# Editing a minibinder against diadenosine tetraphosphate hydrolase

The starting design was a helical minibinder of 65 residues, modelled against diadenosine tetraphosphate hydrolase from Bacteroidota.

Target sequence: MIDFTNIEYLKNGNPRQIQAYKTLTENKVLEILAEFDPILAGTIPINIDIENSDLDIICYWENKTDFITKITSAFENKTDFKIWEANIDEHESVIANFKIEEFEIEIFGQNVPTQNQNGYKHMVIEHKILQSKDENFRLEIIKLKQNGYKTEPAFGKLLGLKNNPYKELLDYQV

Starting binder: PKYLEKHGKTLNKKQEKAIIEYLKKHPKATADQLYKVVMKYPEGGSDEHYYNVVEELLEKWRKEQ

Predicted structure:
Amino acid sequence: MIDFTNIEYLKNGNPRQIQAYKTLTENKVLEILAEFDPILAGTIPINIDIENSDLDIICYWENKTDFITKITSAFENKTDFKIWEANIDEHESVIANFKIEEFEIEIFGQNVPTQNQNGYKHMVIEHKILQSKDENFRLEIIKLKQNGYKTEPAFGKLLGLKNNPYKELLDYQV
Amino acid sequence: PKYLEKHGKTLNKKQEKAIIEYLKKHPKATADQLYKVVMKYPEGGSDEHYYNVVEELLEKWRKEQ
């Protein structure tokens, strides 16, 4: 089981994982976010990334204004920087997007501890499913994603889930 | 339909237009099909959120049929 609370597992991974490690460490992205319990989530951590997979970082804030101020101060000069607020699934959320080198980076923050956020939970269950299946299952997930499927719907299709894959995966038994 | 007017805050104008056109042509569309339509016009944020919004819109649309 990978420890997703740090990015050391990326160092010796696939080519995009290795590049992500280099970009994140050289630009101190997670160090800058350290007070917000950051976790790199998404497909790169679990080796189902495709050619242009993004870096998704989930964060926990206690004071929304302090979070917005810190993100803006740290990253406003990065390429294509934008930051906005939304209500997402009944939680106030702050989203920032910018680019560093080849990566599009998204920072997503809520007043919810990161290990209680669905982004973390989905990544963990997807990792467990991948560990329980063979390499062909992983390659089929990648194939579906290359054909336009988002990650959780792709898992839903291959596992035979009949309803909302984002909800069903949270209760999936491996 | 009126239920789409109330949900504009969570979908952009391109997404709303695309869903209306798709539902007119595919009245038995599934949430998964509508989600694929919405995700042609991503704005970042939460993929799960968009799926849940689409699911709610479809439920309301079906109740009005």

On the binder's second helix, Tyr35 rested against target Lys150 and Pro153 and hydrogen-bonded to target Tyr166, while Lys36 met target Tyr149. The following loop set Ser46 against target Ile88. The third helix stretched from target Ile88 and Asp89 to the Asn164–Lys167 segment.

All structures and binding effects here are computed judgments of a predicted interface, with nothing measured. Each round edited the best binder so far, called the parent.

## Round 1: His49Tyr

With His49Tyr, the modelled complex seemed more loosely bound. The histidine, on the third helix, had leaned on target Ile88, whereas tyrosine found no lasting partner. The larger ring may have fitted this spot poorly.

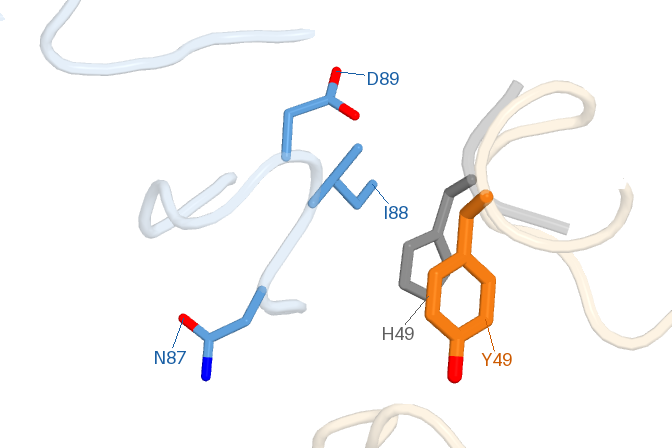
His49Tyr beside target Ile88 and Asp89, with the old side chain gray, the new one orange and target residues blue. In every panel, a dashed line is a polar contact in that particular model; the text counts only contacts that most of the models share.

## Round 2: Asp47Ala

Asp47Ala probably left the binder holding less tightly, according to the prediction. Aspartate, at the start of the third helix, had touched target Lys150 and Tyr166. Alanine reached only the lysine, so reduced contact may explain the loss.

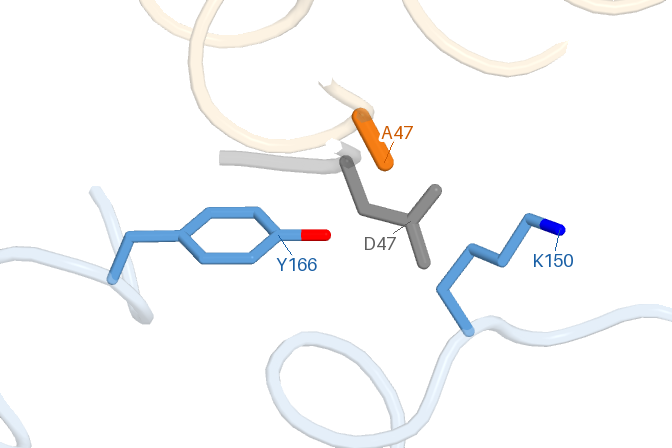
Asp47Ala with target Lys150 and Tyr166.

## Round 3: Glu48Lys

The Glu48Lys variant's affinity was estimated to be far lower than the parent's. Glutamate had sat near the like charge of target Asp89, and lysine turned that into a salt bridge. However, it gave up a hydrogen bond and packing with target Asn118, and the binder shifted, pulling its Ser46 off target Ile88. The original contacts apparently mattered more than matching charges.

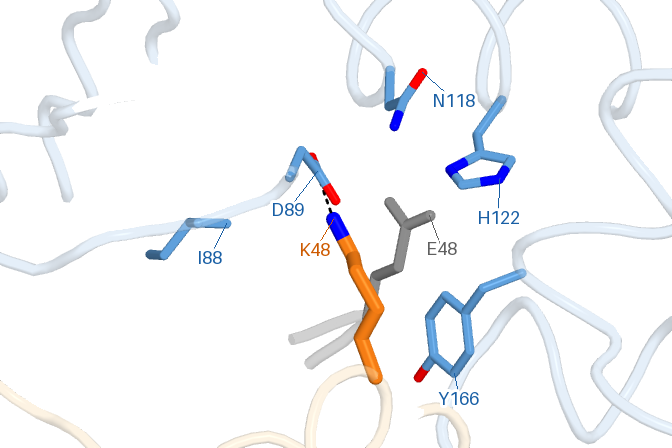
Glu48Lys among target Asp89, Asn118 and Tyr166.

## Round 4: Tyr51Leu

Set against the parent, Tyr51Leu came out far worse in predicted binding. The tyrosine had lain along target Asn164, Pro165 and Tyr166, and with leucine the binder could not be placed reliably. A flat aromatic ring probably suits this proline-containing surface better than a branched side chain.

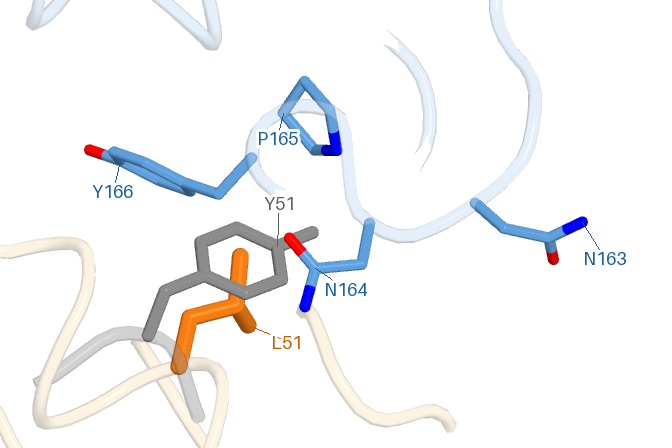
Tyr51Leu beside target Asn164, Pro165 and Tyr166.

## Round 5: Met39Asp

The Met39Asp variant underperformed the parent in computed binding. Methionine, on the second helix, had only grazed target Lys150. Aspartate formed a salt bridge with it, but binder Tyr35 lost its hydrogen bond to target Tyr166. The new charge pair may not have repaid that loss and the cost of shedding water.

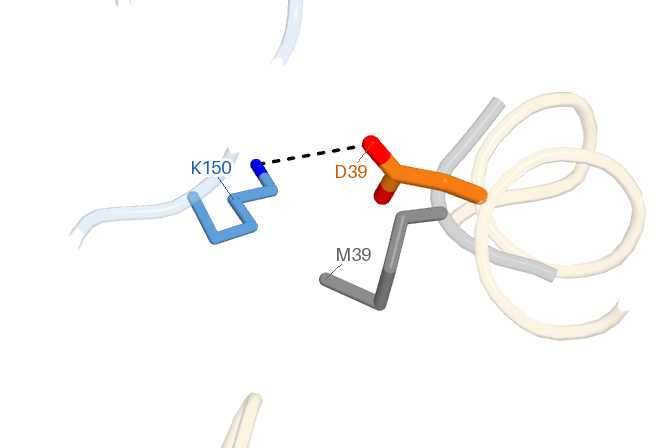
Met39Asp next to target Lys150.

## Round 6: Tyr35His

The computed verdict was that Tyr35His strengthened binding, and this variant became the parent. Histidine packed against target Lys150 and Tyr166, without tyrosine's hydrogen bond or its contact with target Pro153. Binder Tyr51 picked up that proline, and binder Lys36 reached target Gly148 and the Asn147 backbone. The smaller ring perhaps let its neighbours settle closer, although binder Glu55 lost its salt bridge to target Lys167.

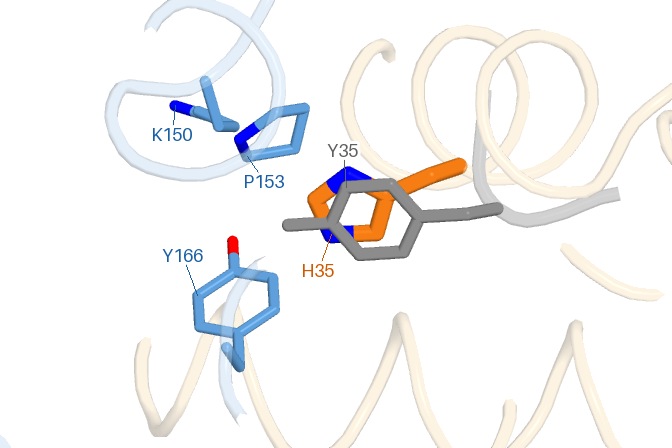
Tyr35His among target Lys150, Pro153 and Tyr166.

## Round 7: His49Tyr

With His49Tyr on the new parent, the predicted complex seemed looser. This time neither residue held a steady contact with the target, so the contacts did not explain the result.

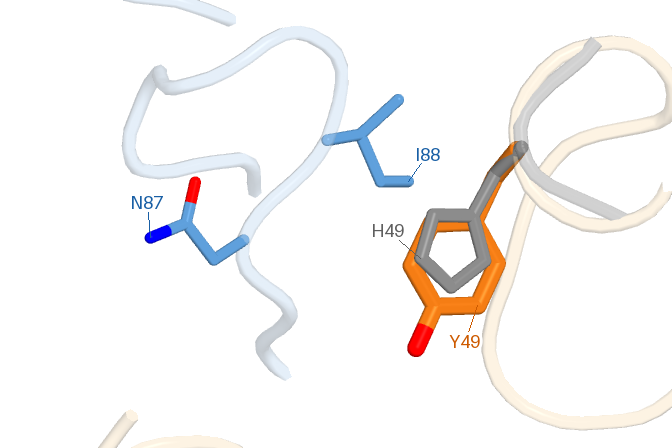
His49Tyr near target Asn87 and Ile88.

## Round 8: Gln33Glu

Gln33Glu was predicted to leave the binder attached about as tightly as before. Neither side chain engaged the target from this second-helix position, so the added charge probably had little to act on. The parent kept glutamine.

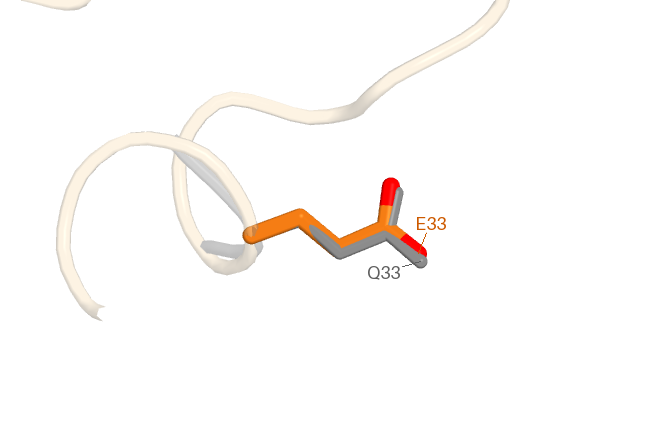
Gln33Glu, with no target residue near enough to draw.

## Round 9: Lys36Phe + Pro42Tyr + Asp47Pro + Val54Ile

The affinity of Lys36Phe + Pro42Tyr + Asp47Pro + Val54Ile was estimated to be higher than the parent's, and all four edits were carried forward. Phe36 traded lysine's hydrogen bond for packing across target Asn147, Gly148 and Tyr149. In the loop, Tyr42 reached target Lys150, where proline had made no lasting contact. Pro47 touched that lysine as aspartate had, and position 54 stayed off the interface.

Elsewhere, the backbone of binder Glu43 bonded to target Lys82, and binder His49 regained target Ile88. Aromatic rings offer broad packing surfaces, and proline often suits the start of a helix, but no single edit could be credited.

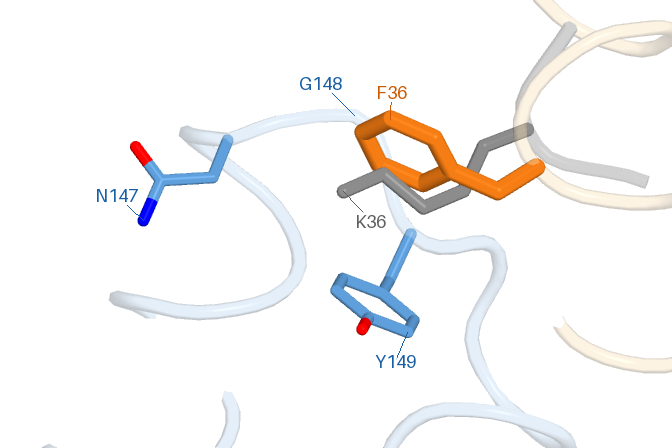
Lys36Phe beside target Asn147, Gly148 and Tyr149.

## Round 10: His49Tyr

Compared with this parent, His49Tyr was computed to bind far worse. Histidine had been resting on target Ile88, and with tyrosine no trustworthy binding arrangement emerged. Tyrosine had now lost on three backgrounds, including one without that contact, so losing it was unlikely to be the whole explanation.

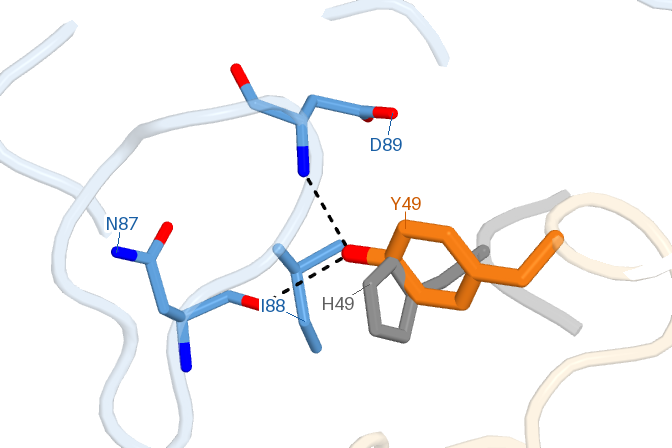
His49Tyr with target Asn87, Ile88 and Asp89.

## Round 11: Gly44Tyr + Ser46Trp + Glu48Lys + His49Gln

In predicted binding, Gly44Tyr + Ser46Trp + Glu48Lys + His49Gln fell far short of the parent. Binder Gly44 had brushed target Trp84 and Glu106, binder Ser46 and His49 had touched target Ile88, and binder Glu48 had bonded to target Asn118. The variant had no dependable placement. Loop crowding was plausible, and Glu48Lys had already fared badly alone, but the blame could not be divided.

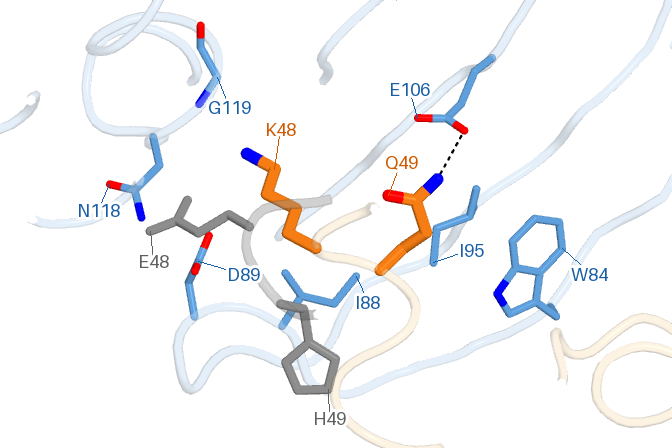
Glu48Lys + His49Gln near target Ile88, Asp89 and Asn118.

## Round 12: Leu11Phe

The prediction suggested that Leu11Phe strengthened binding, so it joined the parent. Neither residue at this loop position made steady contact with the target. The ring might have helped the binder's own packing, but its target contacts offered no explanation.

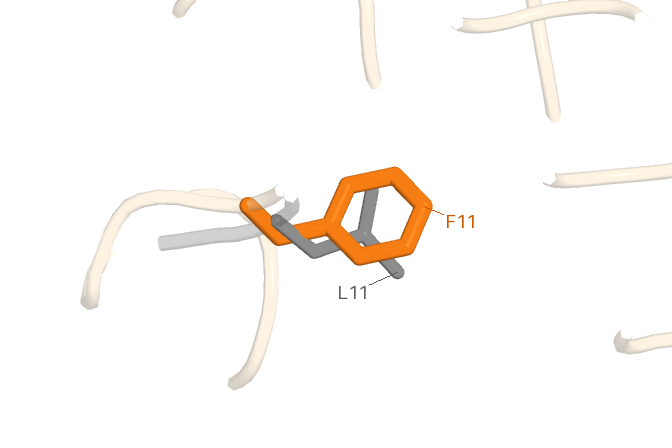
Leu11Phe, with no target residue within drawing range.

## Round 13: Gly45Asn

With Gly45Asn, the modelled complex appeared less tightly bound. The glycine backbone had hydrogen-bonded to target Glu106. Asparagine bonded to target Trp84 instead, and binder His49 stopped packing against target Asp89. Glycine's flexibility may have allowed the loop to present its backbone to the target.

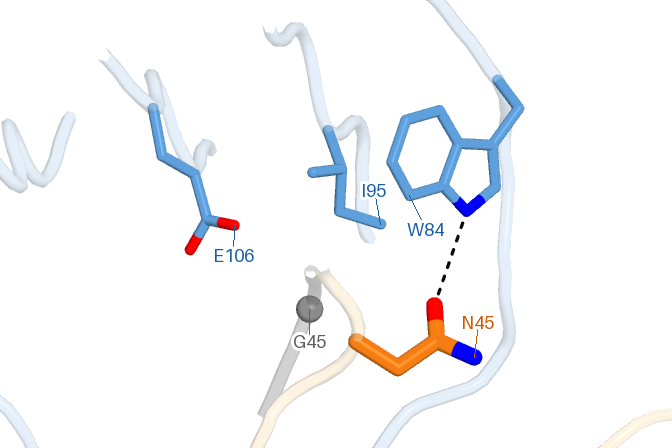
Gly45Asn among target Trp84, Ile95 and Glu106.

## Round 14: Phe36Ala + Glu43Arg + Tyr51Phe + Asn52Val

Phe36Ala + Glu43Arg + Tyr51Phe + Asn52Val was expected to leave the binder holding far less tightly, and its position became uncertain. The edits removed the ring lying on target Asn147–Tyr149, the hydroxyl of binder Tyr51, and the amide bonding to target Asp89 and Asn164. They also changed the residue whose backbone met target Lys82. Any of these could have contributed.

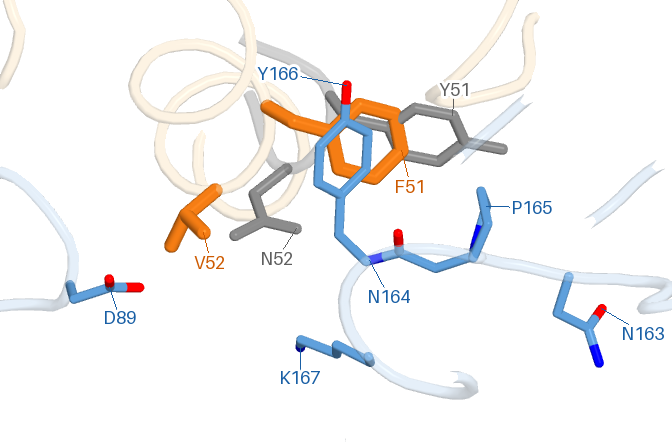
Tyr51Phe + Asn52Val near target Asp89, Asn164, Pro165 and Tyr166.

## Round 15: Tyr22Phe

The Tyr22Phe variant's estimated affinity was far below the parent's. This first-helix tyrosine had no stable contact with the target, yet removing its hydroxyl left the binder without a convincing placement. The contacts did not account for this, though a role in the binder's own fold was possible.

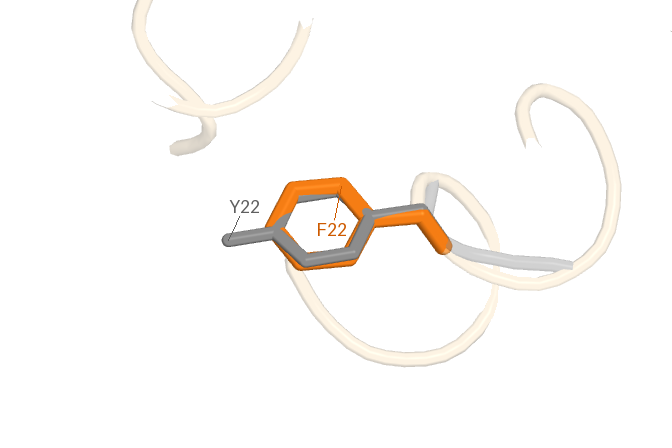
Tyr22Phe laid onto the parent's pose, with no target residue close enough to show.

## Round 16: Ser46Arg

Measured against the parent only by prediction, Ser46Arg came out about equivalent and was not kept. Arginine retained serine's contact with target Ile88, reached target Phe108, and formed salt bridges with target Asp56 and Glu106. Meanwhile, binder His49 and Asn52 lost their hydrogen bonds to target Asp89, so gains and losses may have cancelled.

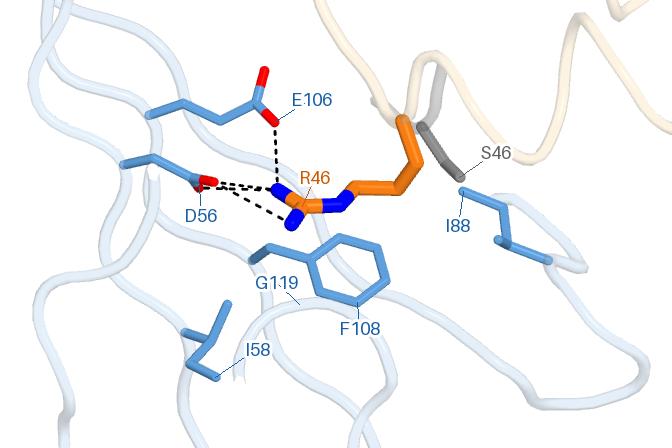
Ser46Arg among target Asp56, Ile88, Glu106 and Phe108.

## Round 17: Asp32Phe + Phe36Glu + Gly45Asp + Glu55Lys

Asp32Phe + Phe36Glu + Gly45Asp + Glu55Lys trailed the parent by a wide margin in modelled binding. Where aspartate had only skimmed target Pro165, Phe32 packed broadly, including on target Pro153 and Leu161. Glu36 swapped ring packing for a hydrogen bond to target Tyr149 and a salt bridge to target Lys157.

However, the binder moved. Its positions 45 and 55 let go of target Glu106 and Asn164, and its His35 and Met39 left target Lys150. The new contacts apparently could not replace the established ones.

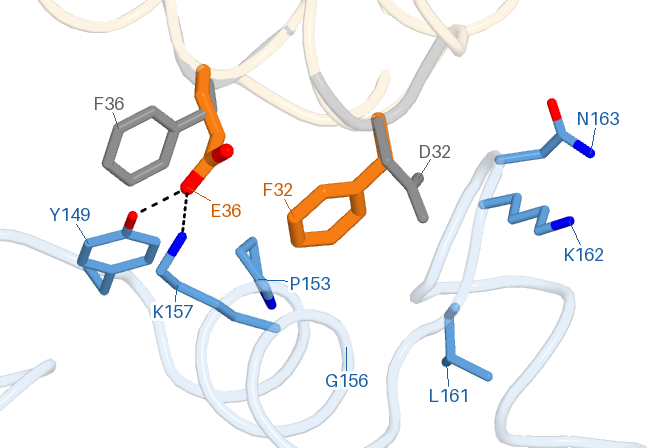
Asp32Phe + Phe36Glu near target Tyr149, Pro153, Lys157 and Leu161, with the parent laid onto the new pose.

## Round 18: Phe36Tyr

The computed call was that Phe36Tyr left binding about unchanged, so phenylalanine stayed. Both rings covered target Asn147, Gly148 and Tyr149, and tyrosine added a hydrogen bond to that asparagine's backbone. The ring probably did the useful work, since a hydrogen bond that replaces one to water often gains little.

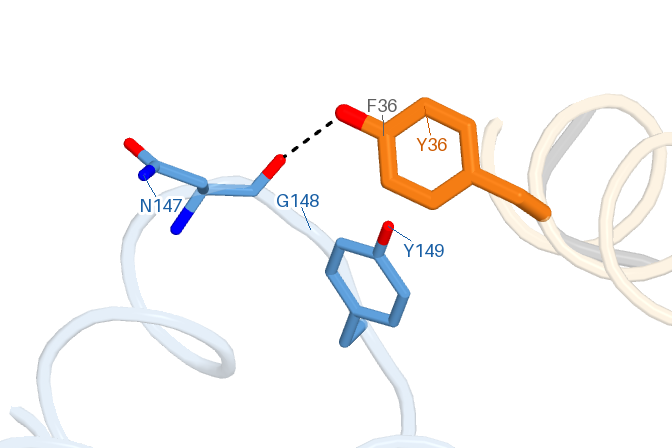
Phe36Tyr against target Asn147, Gly148 and Tyr149.

## The final design and what this target wants

The best design carried Leu11Phe + Tyr35His + Lys36Phe + Pro42Tyr + Asp47Pro + Val54Ile. Its predicted binding was far better than the starting design's, with a confidently modelled interface.

Final binder: PKYLEKHGKTFNKKQEKAIIEYLKKHPKATADQLHFVVMKYYEGGSPEHYYNVIEELLEKWRKEQ

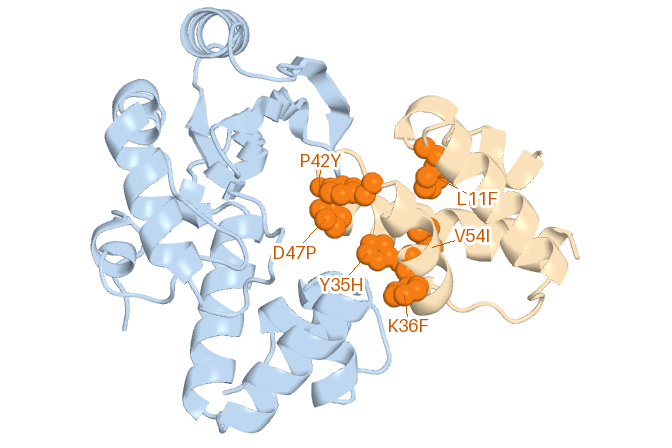
The final complex, with the target pale blue, the binder pale orange and side chains changed from the start as orange spheres.

The predictions favored a compact histidine at binder position 35 and an aromatic ring at 36, lying over target Asn147–Tyr149. Target Lys150 was surrounded by packing from binder His35, Met39, Tyr42 and Pro47. In the loop, they favored glycine at 45, with the backbones of positions 43 and 45 bonding to target Lys82 and Glu106.

On the third helix, the favored pattern set Tyr51 against target Asn164–Tyr166, supported by polar side chains. Binder Glu48 bonded to target Asn118, while binder His49, Asn52 and Glu55 shared the bonding to target Asp89 and Asn164. Away from the interface, phenylalanine at 11 and tyrosine at 22 were preferred.

The predictions disfavored aspartate at 39, asparagine at 45, alanine at 47, lysine at 48, tyrosine at 49 and leucine at 51. More broadly, they did not reward new salt bridges that came at the expense of existing hydrogen bonds and packing.